Side-chain swaps in a minibinder against an archaeal archease protein

The target was an archease domain-containing protein from Nitrososphaeria, or possibly one domain of it. The site lay mainly on its beta strands and mixed nonpolar side chains with polar and charged ones. All structures and binding outcomes below were predicted by computation, and none was measured.

Target sequence: MFLDSVEYLDHMTDAYLRIRGQTMNEAFEYSAMGLVNIMYDIENIEKKQQIPIFAEGDELENLLFDWLDKILLMMLIDKVIFSKFKIEITFDESSNRYLLTGYGEGELVDISKHELKVEIKGITYHEMKILNYKDTNETIIEYIVDL

Starting binder, 87 residues: MDARELMEAIYDRIEEQDDSLRKAALAVLEVMIDVYENADELGPESARIQMRSFPEILHLLKRVYGDKDAELAELLDEAIAAVEEEQ

In silico complex, binder last:
Amino acid sequence: MFLDSVEYLDHMTDAYLRIRGQTMNEAFEYSAMGLVNIMYDIENIEKKQQIPIFAEGDELENLLFDWLDKILLMMLIDKVIFSKFKIEITFDESSNRYLLTGYGEGELVDISKHELKVEIKGITYHEMKILNYKDTNETIIEYIVDL
Amino acid sequence: MDARELMEAIYDRIEEQDDSLRKAALAVLEVMIDVYENADELGPESARIQMRSFPEILHLLKRVYGDKDAELAELLDEAIAAVEEEQ
């Protein structure tokens, strides 16, 4: 369950997330769901439309930043919010970059339905970690957002 | 061909590929095609938001597949042009 896989750690004026996924793909999906759930109650978001998303980076942390930053900007600028993501991460040998391709499922913000909990100011690289444990088939993501 | 028909042709050629991105590329193309098929029901604002990323995604596909299949690269160039003209 998503809620069992995301922890919100105590950090003064910021939000600190720790995500556990059984795969890199699942960890990235949950990291974005955790982000959305800071701003809106994710359980109140219907899957009315699918929005294609891509991200890239020369390292996994840069990929994660690009991924989370794009989701944040879609929420802040396009006013679209998501309750689920389906993505695939690959390493492209020809460009020597990680690629993330997929889509989010959600809807446009409706102020009569979706109450803003707190506004996120930005994603940071501070304390950003991606740890893969092959023995347990587990990926851990930790990141901090400015509130 | 219009953007939707080009994307269907691109889908068919990517279906013949054997790389790790293939499955995700096909899934995203299906979403993109569905947006075109349902544009009237979505309304112009929703359709515009969903289509905003289409050129970036097509450029990504060209970067991955463009050197592998010259005809696919040409289809991708045509699709990029068609999508950008609509925006």

The starting binder faced the site with its second and third helices, covering target P52, F54 and L99 and forming salt bridges to target D78 and E56. Each mutant was made from, and compared with, the best design up to that point, called the parent.

The variant with S to L at position 20, A to Y at position 24 and S to M at position 53 showed greatly reduced predicted binding. It could not be placed reliably on the target. Binder A24 had rested against target E88, and binder S53 had hydrogen-bonded to the backbone of target P52. All three swaps added bulk, so crowding was a plausible cause.

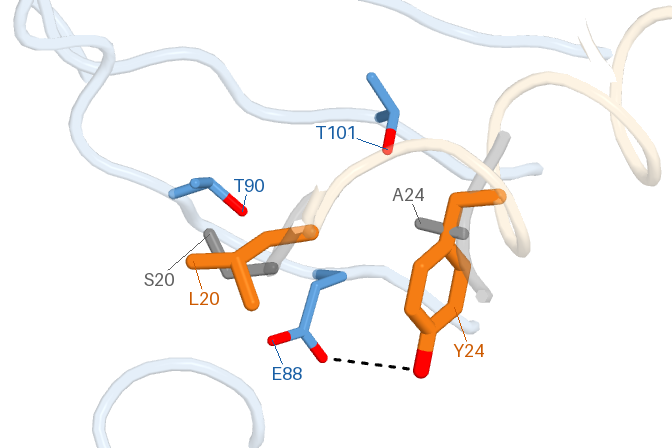
Binder swaps A to Y at position 24 and S to L at position 20, with old side chains gray, new ones orange and target E88, T90 and T101 blue. Throughout, dashed lines are the polar contacts of just the one model drawn; some don't hold up in repeat predictions, and the text doesn't count them.

With I to F at position 57, the target was predicted to be engaged far better than by the parent. In the third helix, the isoleucine had touched target P52, whereas the phenylalanine lay against target F54. Binder V28 also gained contact with both target residues. An aromatic ring probably filled this nonpolar patch more completely. This mutant became the parent.

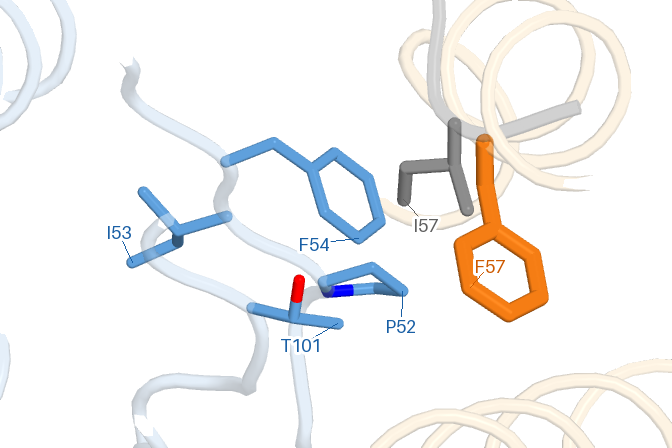
I to F at binder position 57, with target P52, I53, F54 and T101.

The model estimated that I to F at position 49 diminished binding. The isoleucine had only grazed target I51, D78 and L108, and the ring sat firmly against target I51, D78 and V80. However, binder S46 lost its hydrogen bond to target Q49, and binder Q50 and S53 also lost contacts. The larger side chain may have displaced its neighbours along the third helix.

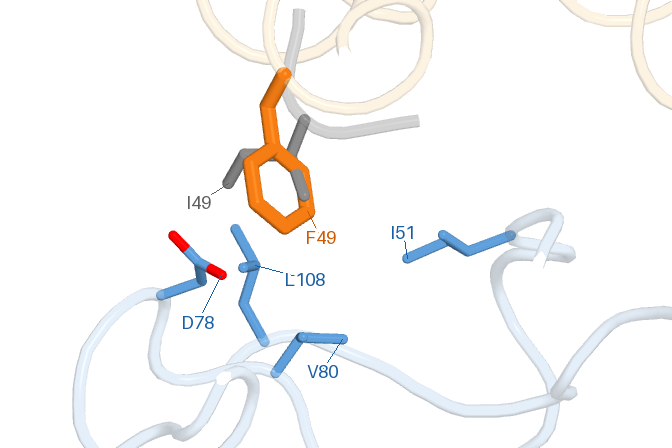
I to F at binder position 49, with target I51, D78, V80 and L108.

The predicted outcome of V to M at position 31, L to Y at position 42 and Q to R at position 50 was a large loss. Binder M31 kept the valine's contacts with target Q50 and Y103 but not P52, and binder Y42 found no stable partner. Binder R50 hydrogen-bonded to target Q49 but left I51. The longer side chains may have fitted poorly, although their effects could not be separated.

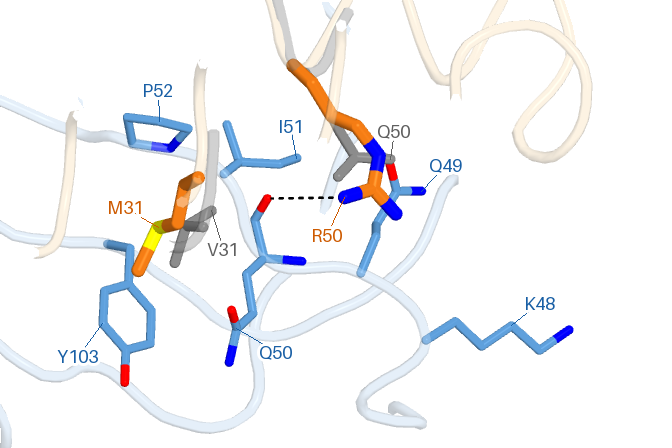
Q to R at binder position 50 and V to M at position 31, with target Q49, Q50, I51, P52 and Y103.

The combination of A to I at position 27, V to Y at position 31 and R to N at position 52 was a heavy loser for predicted binding. No dependable binding arrangement emerged. Asparagine could not reproduce the salt bridge from binder R52 to target D78, and the other swaps added bulk near target Y103. Either change could have contributed.

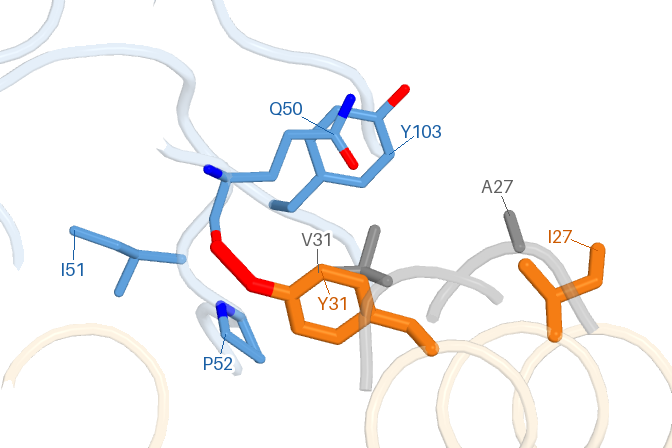
V to Y at binder position 31 and A to I at position 27, with target Q50, I51, P52 and Y103.

The mutant with P to A at position 55, L to F at position 60 and K to E at position 68 showed improved predicted binding. Binder L60 had contacted target L99, and the phenylalanine extended this to target F54 and E56. Positions 55 and 68 made no lasting target contact, though replacing a proline could have steadied the third helix. The ring offered the most direct explanation but was not tested alone. All three swaps were carried forward.

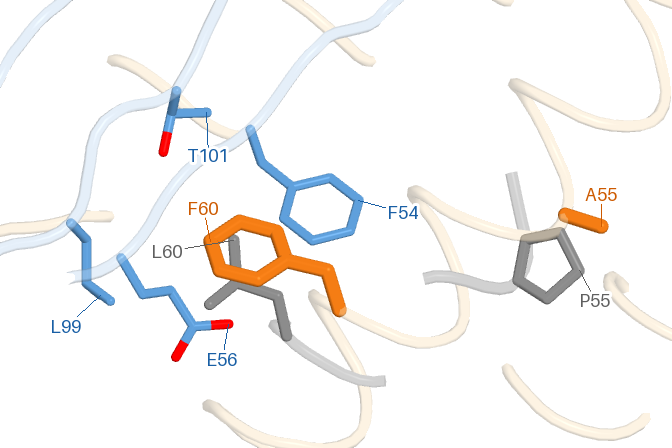
L to F at binder position 60 and P to A at position 55, with target F54, E56, L99 and T101.

With L to E at position 21, A to G at position 24, E to V at position 56 and R to K at position 63, modelled engagement was worse than the parent's. Binder L21 had covered target L99 and T101, whereas the glutamate brought a negative charge near target D92, a likely source of repulsion. Binder G24 scarcely reached the target. Binder V56 gained contact with target F54, and binder K63 preserved the salt bridge to target E56.

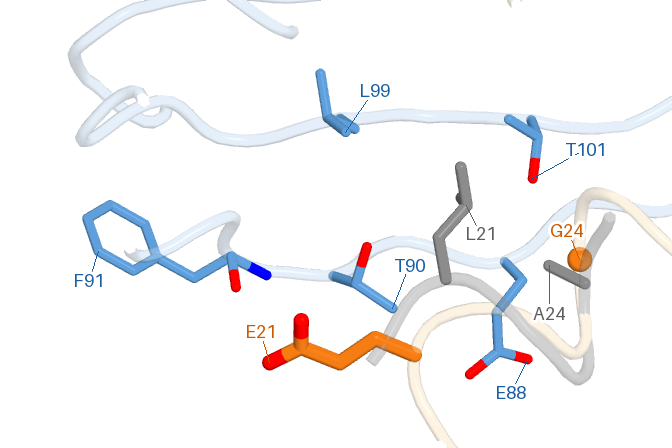
L to E at binder position 21 and A to G at position 24, with target E88, T90, F91, L99 and T101.

The model estimated that S to V at position 20, L to H at position 21, D to N at position 34 and F to I at position 54 together boosted binding. Binder H21 kept contact with target L99 and hydrogen-bonded to T90, so histidine seemed suited to this partly polar spot. Binder V20 traded the serine's hydrogen bond to the backbone of target F91 for contact with D92. Binder I54 drew back from target P52, and binder N34 stayed clear of the interface. The four swaps shared the credit and entered the new parent.

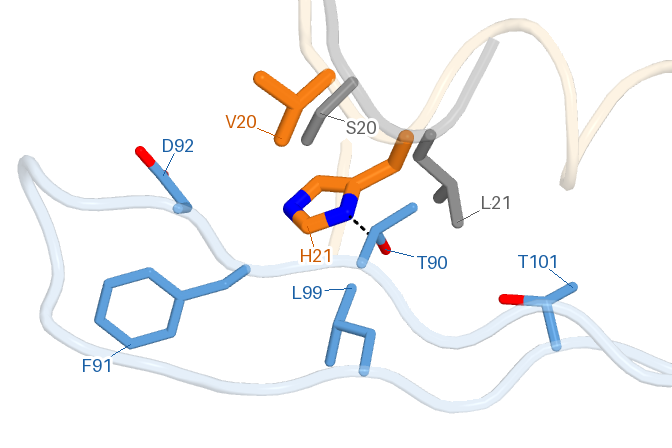
L to H at binder position 21 and S to V at position 20, with target T90, F91, D92, L99 and T101.

The computed outcome of H to N at position 21, A to G at position 24, Q to N at position 50 and S to A at position 53 was a loss. Binder N21 still touched target T90 but lacked the hydrogen bond and the reach to L99. Binder N50 lost the glutamine's hydrogen bonds to target Q49 and the backbone of target Q50. Binder G24 pulled away from target E88, while binder A53 remained against target P52. Every swap shortened a side chain, and the contacts did not show which mattered.

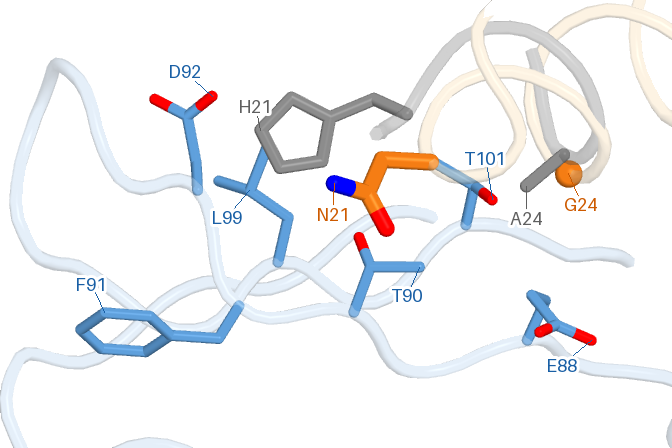
H to N at binder position 21 and A to G at position 24, with target E88, T90, D92, L99 and T101.

The set of V to H at position 28, V to H at position 31, I to V at position 49 and R to K at position 63 lost heavily in predicted binding. Both histidines reached target P52, and binder H28 gave up the valine's contact with target G102. Binder V49 and K63 kept their partners, target V80 and E56. Polar rings were probably too bulky or too costly to bury where the valines had sat.

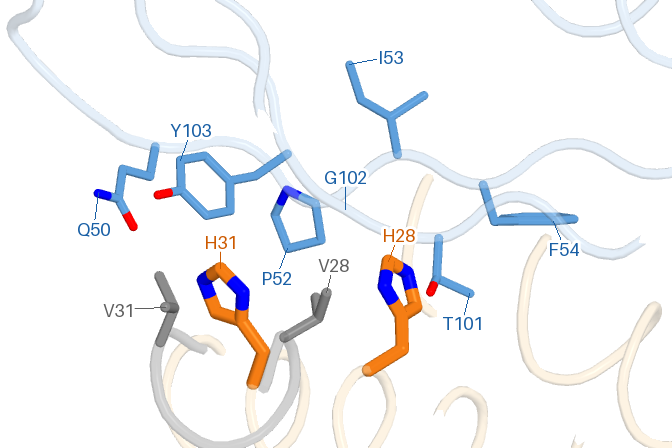
V to H at binder positions 28 and 31, with target P52, I53, T101, G102 and Y103.

The variant with I to T at position 80 showed essentially unchanged predicted binding, and the parent was retained. Neither residue, in the fourth helix, contacted the target consistently. Contacts elsewhere shifted, including a new hydrogen bond from binder H21 to target D92, without net benefit.

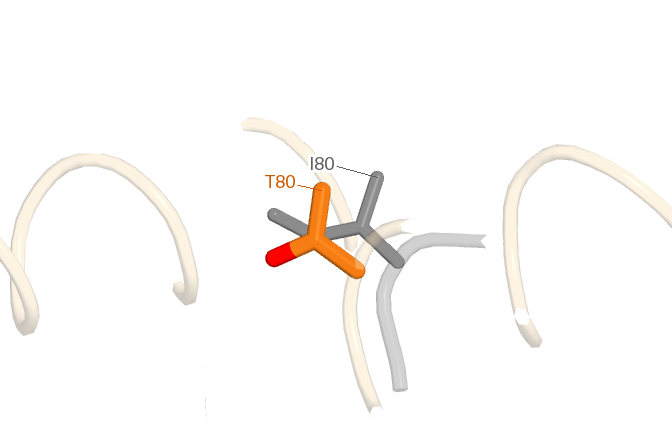
I to T at binder position 80, with no target residue near enough to draw.

With E to K at position 15, the target was predicted to be engaged less well than by the parent. This first-helix position lay outside the interface, yet binder V20, V35 and F60 lost contact with target D92, Q50 and L99, respectively. Local contacts did not explain why a distant charge reversal had this effect.

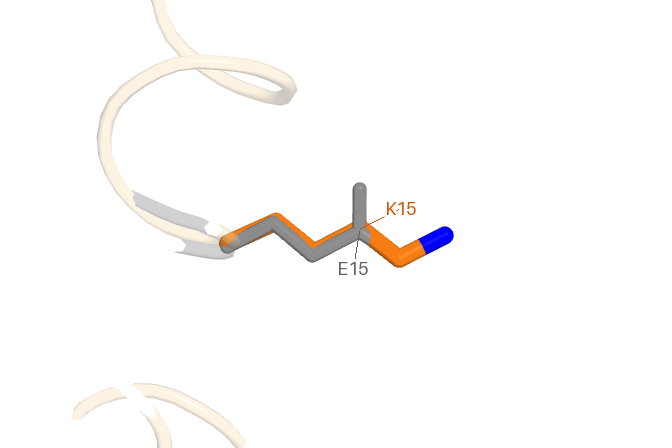
E to K at binder position 15, with no target residue near enough to draw.

The model estimated that A to G at position 24, Q to N at position 50 and E to L at position 86 left binding about the same. Binder G24 and N50 again made only faint contact, and binder L86 was away from the target. A new salt bridge from binder K23 to target E88 may have compensated. The tolerance of G24 and N50 suggested that their earlier loss alongside N21 and A53 owed more to those companions. The parent was kept.

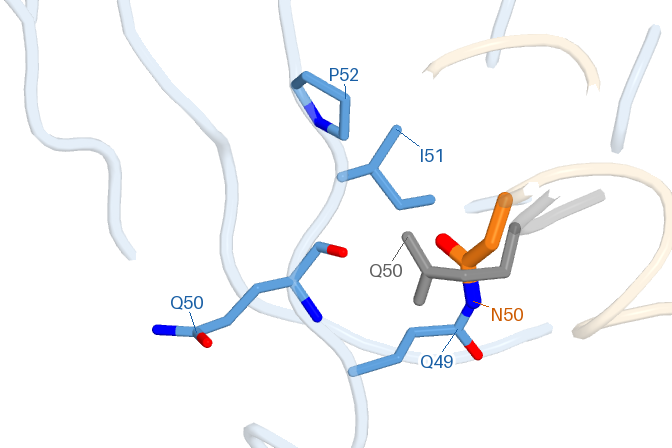
Q to N at binder position 50, with target Q49, Q50, I51 and P52.

The predicted outcome of M to G at position 32, E to K at position 45, F to Q at position 60 and R to Q at position 63 was a loss. Binder position 32 no longer touched target P52, position 60 kept target F54 but lost L99, and position 63 lost its salt bridge to target E56. A new hydrogen bond from binder K45 to the backbone of target D78 apparently could not offset these losses.

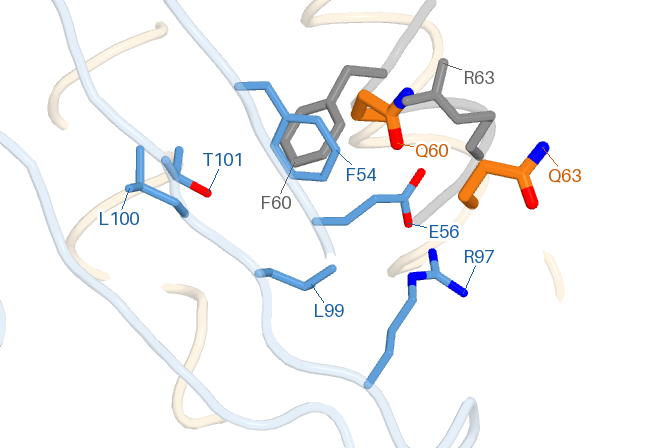
F to Q at binder position 60 and R to Q at position 63, with target F54, E56, R97 and L99.

The combination of A to E at position 27, Q to N at position 50 and E to R at position 78 was a heavy loser for modelled binding. Binder E27 gained a salt bridge to target K86, binder N50 hydrogen-bonded to target Q49 but not to Q50, and binder R78 stayed off the target. Because N50 had been tolerated once, suspicion fell on the charge changes, but the contacts did not account for so large a drop.

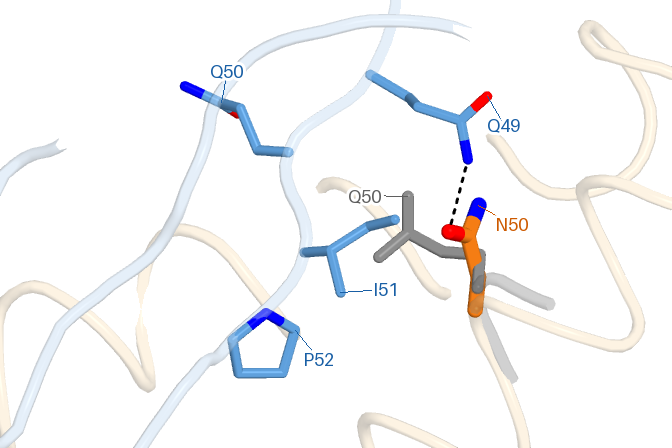
Q to N at binder position 50, with target Q49, Q50, I51 and P52.

The variant with M to L at position 32, L to T at position 42 and V to W at position 64 showed sharply reduced predicted binding. These binder positions kept their respective partners, target P52, Q49 and L99. However, binder S46 lost its hydrogen bonding to target Q49, and binder I49 moved from target V80 to D78. The bulky tryptophan may have shifted the third helix.

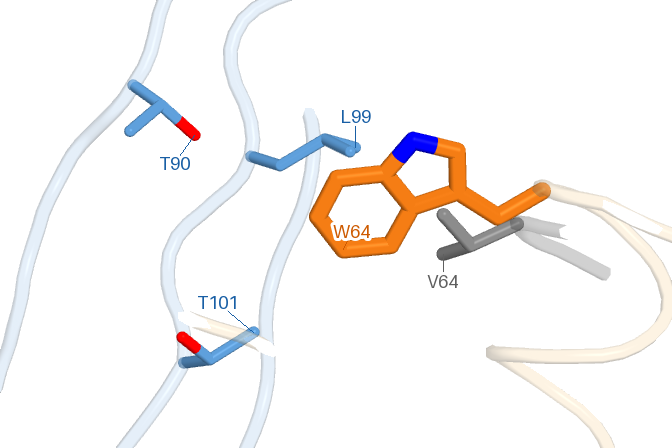
V to W at binder position 64, with target T90, L99 and T101.

With A to V at position 24, L to R at position 42, S to T at position 53 and F to Y at position 57, predicted engagement was far worse than the parent's. Binder Y57 kept target P52 but lost F54, perhaps because its hydroxyl did not suit the nonpolar patch. Binder R42 loosened from target Q49 and lay near the like-charged target K48. Binder V24 and T53 kept their partners but added branching that may have crowded them.

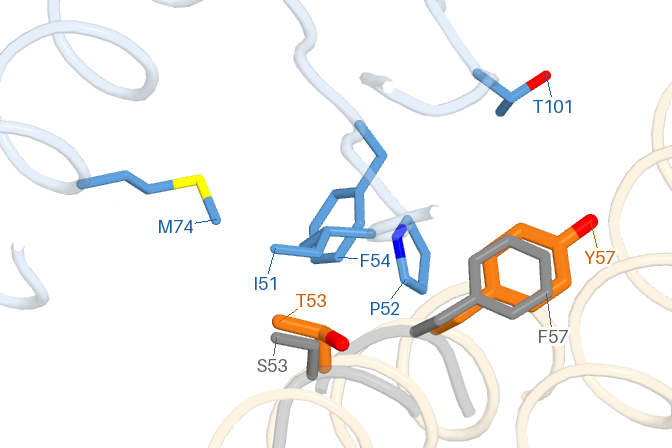
F to Y at binder position 57 and S to T at position 53, with target I51, P52, F54, M74 and T101.

The best design overall was the last parent, which was predicted to bind far better than the start, with a confidently modelled interface. It carried V20, H21, N34, I54, A55, F57, F60 and E68.

Final binder: MDARELMEAIYDRIEEQDDVHRKAALAVLEVMINVYENADELGPESARIQMRSIAEFLHFLKRVYGDEDAELAELLDEAIAAVEEEQ

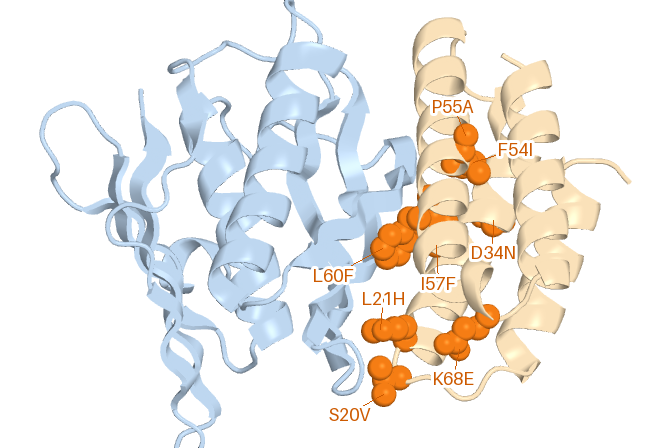
The final complex, with the target pale blue, the binder pale orange and side chains that differ from the start as orange spheres.

The predictions favored phenylalanine at binder positions 57 and 60, covering target P52, F54 and L99. Only F57 was shown to help on its own. Histidine at position 21, bridging polar target T90 and nonpolar L99, was part of another gain. The favored design held compact side chains at binder A24, V28, V31, S53 and V64, and medium-sized nonpolar ones at M32, L42 and I49. Its polar anchors were binder S46 and Q50, hydrogen-bonded to target Q49, and binder R52 and R63, paired with target D78 and E56.

The predictions disfavored phenylalanine at binder position 49 and lysine at position 15, each tested alone. Evidence from combined swaps also argued against enlarging the compact positions, placing an acid near target D92, making positions 57 or 60 more polar, and removing either arginine's charge. Added contacts alone did not ensure better predicted binding, and bulk paid off mainly over the target's nonpolar patch.